# Nanobody design against an HTH arsR-type domain-containing protein

The target is an HTH arsR-type domain-containing protein.

Target sequence: MAVSDTFAVLGDPTRRQIVAFLADGEFPAGEIADQFNVSAPAISQHLRALRLAGLVSVRPNRQQRLYSVNHQALGEAAIWLMRMGGFWNERLAAMDEAVTKT

Starting nanobody, numbered sequentially along the chain: QVQLQESGGGLVQAGDSLRLSCAASGRTSHELFSGWFRQAPGKEREFVAASSERTYTADSVKGRFTISRNNAKNTVYLQMNSLKPEDTAVYYCVALYLGRIPDEGGGLFKNYWGQGTQVTVSS

Co-folded model of the target and the binder:
Amino acid sequence: MAVSDTFAVLGDPTRRQIVAFLADGEFPAGEIADQFNVSAPAISQHLRALRLAGLVSVRPNRQQRLYSVNHQALGEAAIWLMRMGGFWNERLAAMDEAVTKT
Amino acid sequence: QVQLQESGGGLVQAGDSLRLSCAASGRTSHELFSGWFRQAPGKEREFVAASSERTYTADSVKGRFTISRNNAKNTVYLQMNSLKPEDTAVYYCVALYLGRIPDEGGGLFKNYWGQGTQVTVSS
Repeated sequence: MAVSDTFAVLGDPTRRQIVAFLADGEFPAGEIADQFNVSAPAISQHLRALRLAGLVSVRPNRQQRLYSVNHQALGEAAIWLMRMGGFWNERLAAMDEAVTKT
Repeated sequence: QVQLQESGGGLVQAGDSLRLSCAASGRTSHELFSGWFRQAPGKEREFVAASSERTYTADSVKGRFTISRNNAKNTVYLQMNSLKPEDTAVYYCVALYLGRIPDEGGGLFKNYWGQGTQVTVSS
């Protein structure tokens, strides 16, 4: 998986907020959709993008599909960015600042 | 509200060893990684080593520096062997945390830096 694809996916503020929501638990798509002012199909598209990027995992539980953050994948991508030096550090800091000010 | 406190820096001679420690206090859930950067005078801050489920080291220190951690103490260590004058720098501890919903005045991704500890290697 290319690290640039990971940060392209996280460029969307809704997807960043979904990742933050999933940090503490596992949730079905319906509960995730309830947290955001976005339609159920839009949430499904966001979750698909996050899953294909490897940042979110899904597991079956009874008749539901539970989504969770892949903490290892996100951490590994972030370490890769920081290893590339100041250019990537500036991008990571800019992303963090954009999120903290909204 | 994570605070990082480095220790273990100092003045040593080429060939010596040092072990740096970085203790984290405060909220420590959802850590993505912790690690070390360094900055020599007049240069940009550069990556040294990081630890998550795996460890990573910069090529310039590979085989000489080892990162390790003690999760019970929320502490990460940098063992620096065979030190060279080129390793002279301020060493900064860093930790990256995944934040929760951003309604508390905090960011989604929270990176914390220590104040730095000076390592000086004389020839």

The structures and binding effects described here are computed predictions, not experimental measurements.

## Mutant 1

Problem: In the binder's CDR3 loop, Gly107 only grazes target Asp96. What happens on changing glycine 107 to phenylalanine?

Solution: Predicted binding is about the same, so the starting design remains the parent. The ring also just grazes Asp96, while binder His30, Leu108 and Phe109 lose some packing. The added bulk apparently finds nothing to fill.

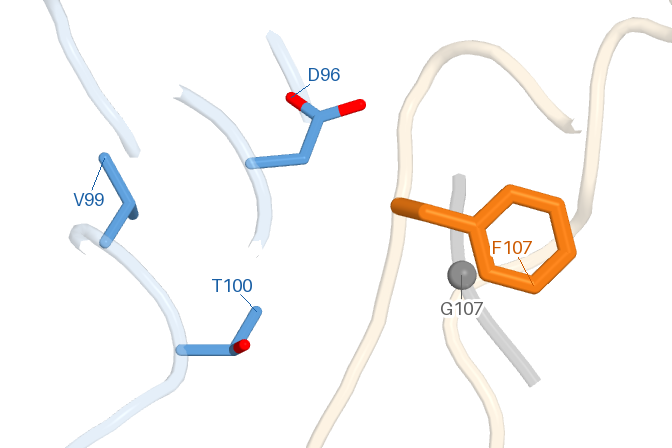
Glycine 107 to phenylalanine, with the old residue gray, the new one orange, and target Asp96, Val99 and Thr100 blue. Dashes in these pictures mark polar contacts in a single prediction; the text counts only contacts that most of the models share.

## Mutant 2

Problem: CDR3 Leu98 rests against target Val19, Ala23, Val69 and Leu74. How does leucine 98 to threonine fare?

Solution: The replacement is predicted to diminish binding and is dropped. No reliable bound structure emerges, but a shorter, polar side chain probably covers this hydrophobic patch poorly.

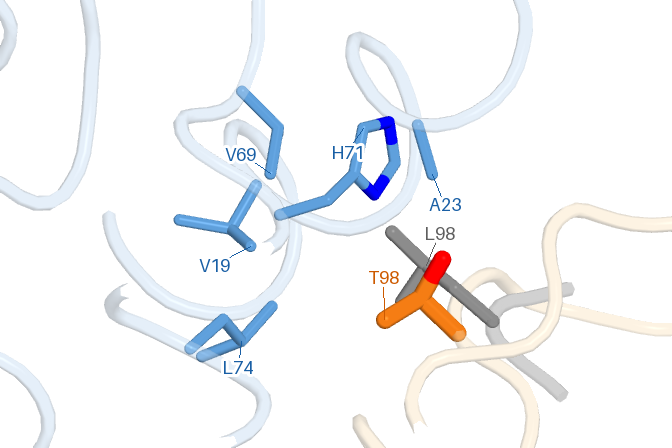
Leucine 98 to threonine, with target Val19, Ala23, Val69 and Leu74.

## Mutant 3

Problem: Ser52 in CDR2 lightly brushes target Ile79. What follows from serine 52 to leucine?

Solution: Modelled binding hardly moves, and the parent stays. Leucine lies against target Gln72, Gly75 and Ile79, so extra contact alone does not explain the result.

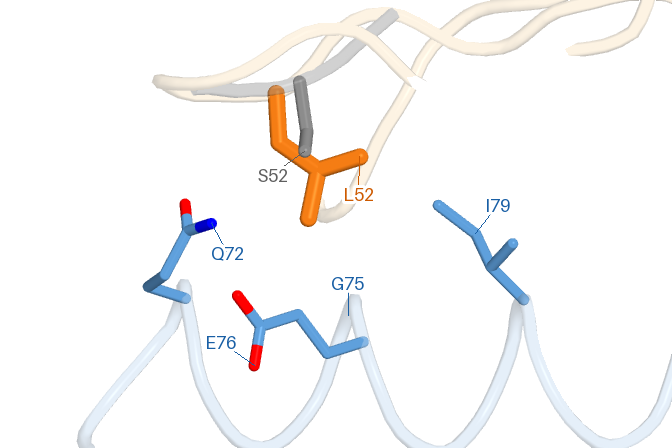
Serine 52 to leucine, with target Gln72, Gly75, Glu76 and Ile79.

## Mutant 4

Problem: In CDR3, Leu108 touches target Ala20, while Asn111 has no consistent partner. What comes of combining leucine 108 to isoleucine with asparagine 111 to leucine?

Solution: Together they are predicted to boost binding, and this mutant becomes the parent. Ile108 meets target Arg16, Val19 and Ala20, Leu111 reaches target Met82, and the backbone of binder Gly106 hydrogen-bonds to Arg16. Broader hydrophobic coverage is a plausible reason, though neither replacement can be credited separately.

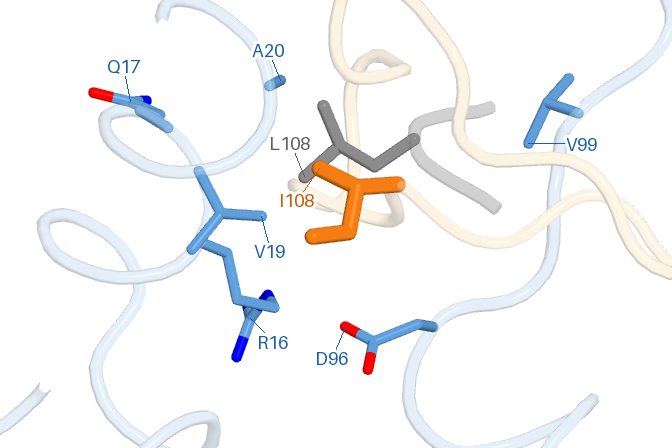
Leucine 108 to isoleucine, with target Arg16, Gln17, Val19 and Ala20.

## Mutant 5

Problem: Leu32 in CDR1 sits against target His71 and Leu74. What is the effect of leucine 32 to isoleucine?

Solution: Little change in binding is predicted, so leucine stays. Isoleucine keeps Leu74 but loses His71, and binder Tyr56 loses its hydrogen bond to target Glu76. A hydrophobic side chain of equal size seems an adequate substitute.

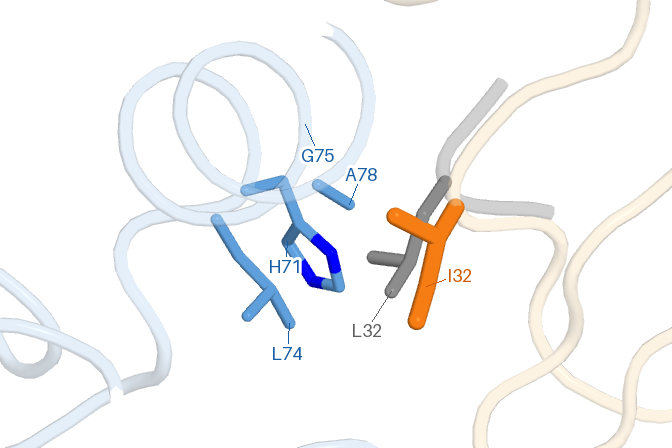
Leucine 32 to isoleucine, with target His71, Leu74, Gly75 and Ala78.

## Mutant 6

Problem: CDR3 Asp103 makes only glancing contact with target Ala98. What does aspartate 103 to valine do?

Solution: It leaves predicted binding about level and is not kept. Valine finds no lasting partner, suggesting that this position offers little hydrophobic surface to cover.

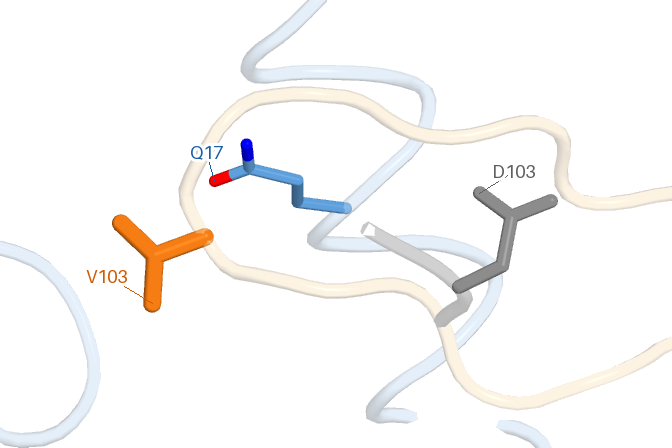
Aspartate 103 to valine, with target Gln17 and the old binder superimposed on the new pose.

## Mutant 7

Problem: Arg54 in CDR2 forms a salt bridge with target Glu76. How does arginine 54 to lysine compare?

Solution: The two are expected to bind similarly, and arginine remains. Lysine makes the same salt bridge, so either positive side chain appears to serve.

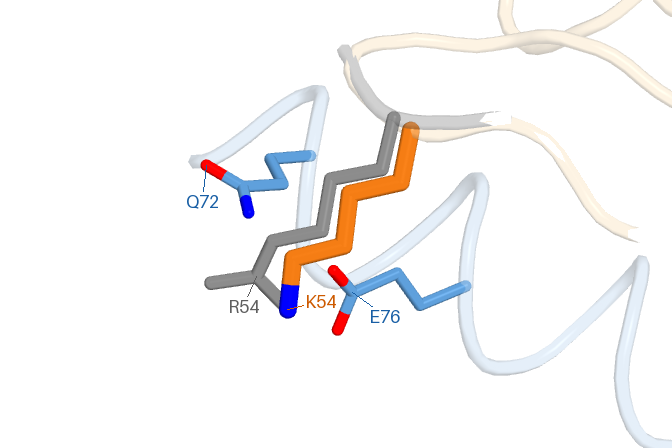
Arginine 54 to lysine, with target Gln72 and Glu76.

## Mutant 8

Problem: The parent's Leu32 contacts target His71 and Leu74. What results from leucine 32 to lysine?

Solution: Lysine is predicted to diminish binding sharply and is discarded. The modelled complex is too uncertain to show contacts. Since isoleucine is tolerated, the likely cost is placing a charge against the nonpolar surface around Leu74.

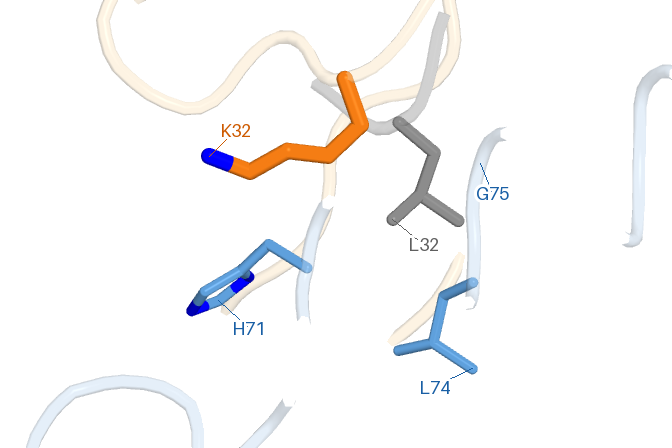
Leucine 32 to lysine, with target His71, Leu74 and Gly75.

## Mutant 9

Problem: CDR3 Gly107 lies just within reach of target Asp96. What about glycine 107 to serine?

Solution: Computed binding is essentially unchanged, and glycine stays. Serine holds no steady contact. Elsewhere, binder Tyr56 gains packing against target Glu76, and binder His30 loses packing against target Ala23. As with phenylalanine, a side chain here seems to contribute little.

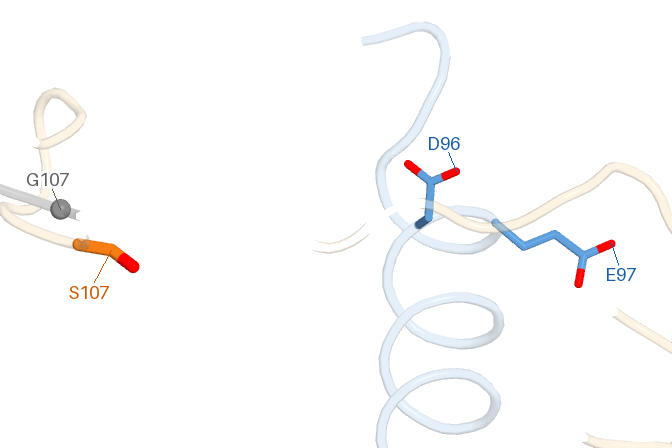
Glycine 107 to serine, with target Asp96 and Glu97.

## Mutant 10

Problem: Binder Leu32 leans on target His71 and Leu74, while CDR3 Tyr112 has no regular target contact. How does leucine 32 to threonine fare alongside tyrosine 112 to tryptophan?

Solution: The pair is predicted to diminish binding, so neither is kept. There is no dependable structure to inspect. Suspicion falls on the smaller, polar threonine, given the earlier mutants at position 32, but tryptophan may also contribute.

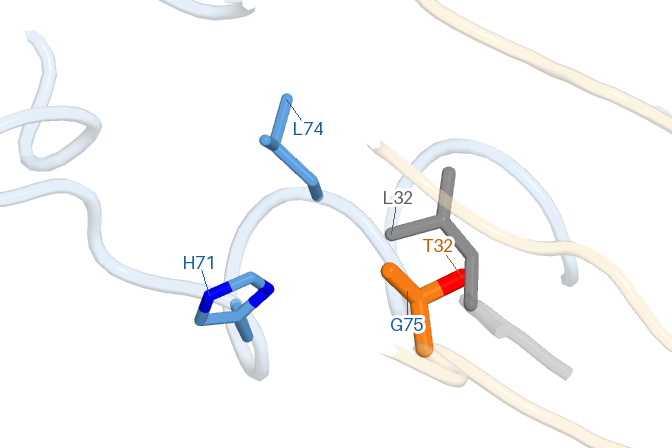
Leucine 32 to threonine, with target His71, Leu74 and Gly75.

## Mutant 11

Problem: CDR3 Arg100 lies against target Asp24 and forms a salt bridge with it. What happens with arginine 100 to lysine?

Solution: The prediction is for much the same binding, and the parent stands. Lysine preserves both the packing and the salt bridge, which probably explains the similarity.

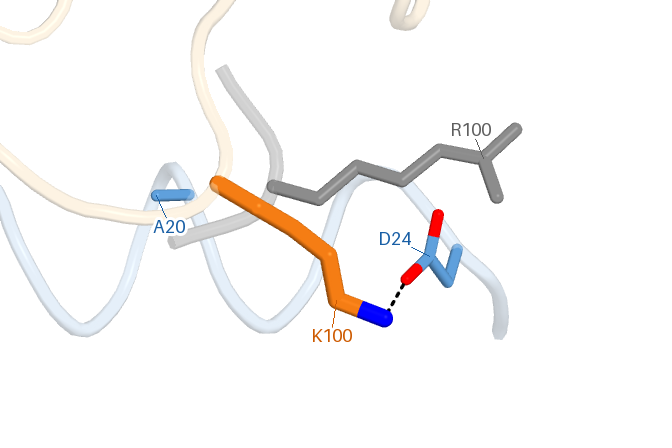
Arginine 100 to lysine, with target Ala20 and Asp24.

## Mutant 12

Problem: Tyr56 in CDR2 hydrogen-bonds to target Glu76 and touches target Ile79. What is the effect of tyrosine 56 to histidine?

Solution: Histidine is predicted to boost binding and is carried forward. It keeps both interactions and also packs against Glu76. Binder Ser52 now meets target Gly75, and binder Glu53 makes a backbone hydrogen bond to Glu76, although their negative charges come close. The binder's Gly106 bond to Arg16 and Leu111 contact with Met82 are lost. The smaller ring may let CDR2 settle closer to the target helix.

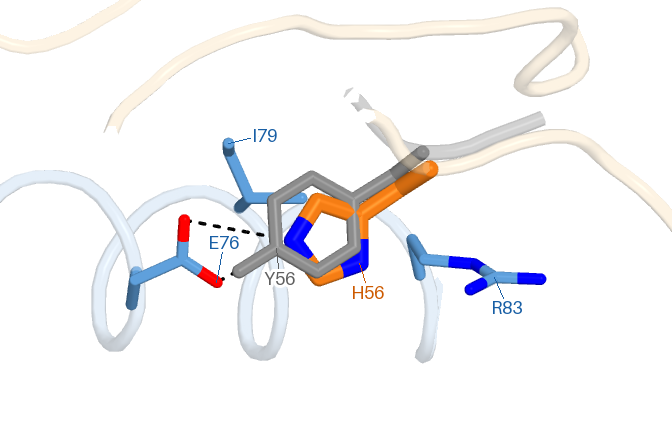
Tyrosine 56 to histidine, with target Glu76, Ile79 and Arg83.

## Mutant 13

Problem: CDR3 Gly99 skims target Ala20. What follows from glycine 99 to leucine?

Solution: A boost in binding is predicted, making this mutant the parent. Leucine still only skims Ala20, so its own contacts do not explain the gain. Elsewhere, binder His30 packs against target Asp24, and binder Gly106 and Leu111 regain target Arg16 and Met82, respectively. Replacing a flexible glycine may steady the loop.

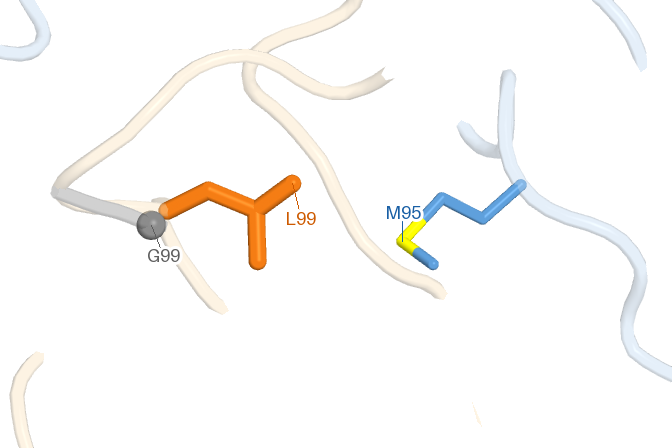
Glycine 99 to leucine, with target Met95.

## Mutant 14

Problem: In CDR1, Leu32 touches target His71 and Leu74, and Phe33 covers target Ala78, Ile79 and Met82. What comes of leucine 32 to isoleucine plus phenylalanine 33 to serine?

Solution: This combination is predicted to diminish binding greatly and is set aside. The binder shifts, leaving Ile32 on Leu74 and Ala78, and Ser33 on Met82 alone. Binder Val94 and Leu96 gain contacts, while Glu53 loses its hydrogen bond to target Glu76. Because isoleucine alone is tolerated in an earlier parent, losing the aromatic ring is the likelier cause.

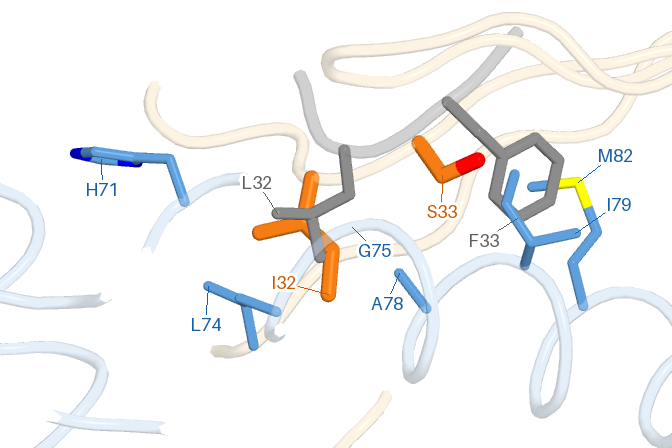
Leucine 32 to isoleucine and phenylalanine 33 to serine, with target His71, Leu74, Ala78, Ile79 and Met82.

## Mutant 15

Problem: The parent's Arg100 pairs with target Asp24 through packing and a salt bridge. What does arginine 100 to serine do?

Solution: It is predicted to boost binding, and serine joins the parent. The salt bridge disappears, leaving light contacts with target Ala20, Phe21, Ala23 and Asp24 that do not readily explain the gain. With lysine no better than arginine, perhaps a long side chain costs more in crowding or lost mobility than the charge pair repays.

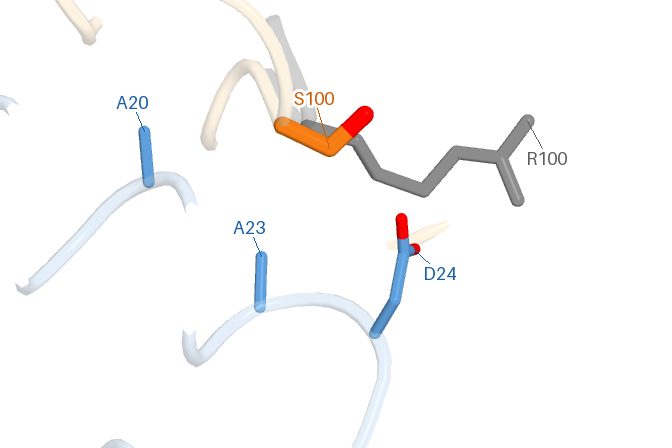
Arginine 100 to serine, with target Ala20, Ala23 and Asp24.

## Mutant 16

Problem: Ala58 in CDR2 scarcely reaches target Arg83. How does alanine 58 to glutamine fare?

Solution: Predicted binding holds steady, and alanine stays. Glutamine's contact with Arg83 is equally marginal, so its longer polar side chain apparently adds little.

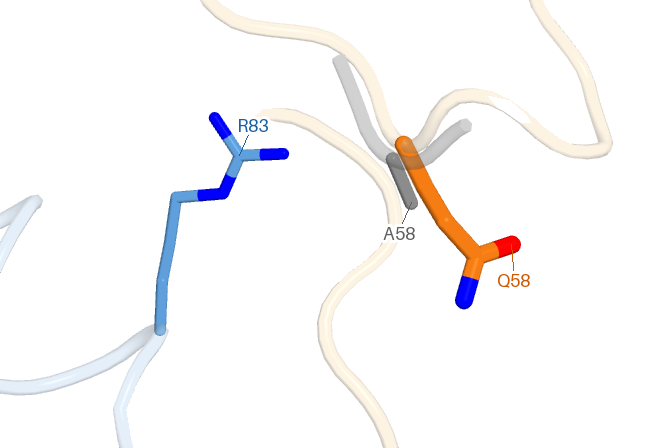
Alanine 58 to glutamine, with target Arg83.

## What this target wants from a binder

The best design is mutant 15, predicted to bind far better than the start, with a confidently modelled interface. It carries tyrosine 56 to histidine, glycine 99 to leucine, arginine 100 to serine, leucine 108 to isoleucine and asparagine 111 to leucine.

Final sequence: QVQLQESGGGLVQAGDSLRLSCAASGRTSHELFSGWFRQAPGKEREFVAASSERTHTADSVKGRFTISRNNAKNTVYLQMNSLKPEDTAVYYCVALYLLSIPDEGGGIFKLYWGQGTQVTVSS

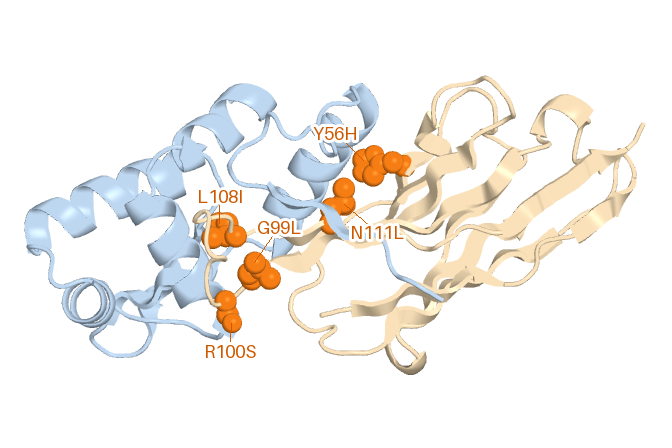
The final complex, with the target pale blue, the binder pale orange and side chains that differ from the start as orange spheres.

The predictions favor hydrophobic coverage of two helical stretches of the target. Along one, an aliphatic residue at binder position 32 meets target Leu74, and aromatic Phe33 covers target Ala78, Ile79 and Met82. Binder Phe37, Leu111 and Trp113 also gather around Met82. Along the other, binder Leu98 and Ile108 share target Val19, while binder Phe109 reaches target Phe7, Leu10, Leu74 and Met95.

Polar contacts complete the modelled interface. Target Glu76 takes a hydrogen bond from binder position 56, where histidine is preferred to tyrosine, and a salt bridge from arginine or lysine at 54. Within CDR3, the predictions favor leucine over glycine at 99 and a small serine over a long cationic residue at 100.

They argue against polar or charged replacements at binder positions 32, 33 and 98, most directly lysine at 32 and threonine at 98. The replacements tried at 52, 58, 103 and 107 bring no predicted benefit, even where they add contact.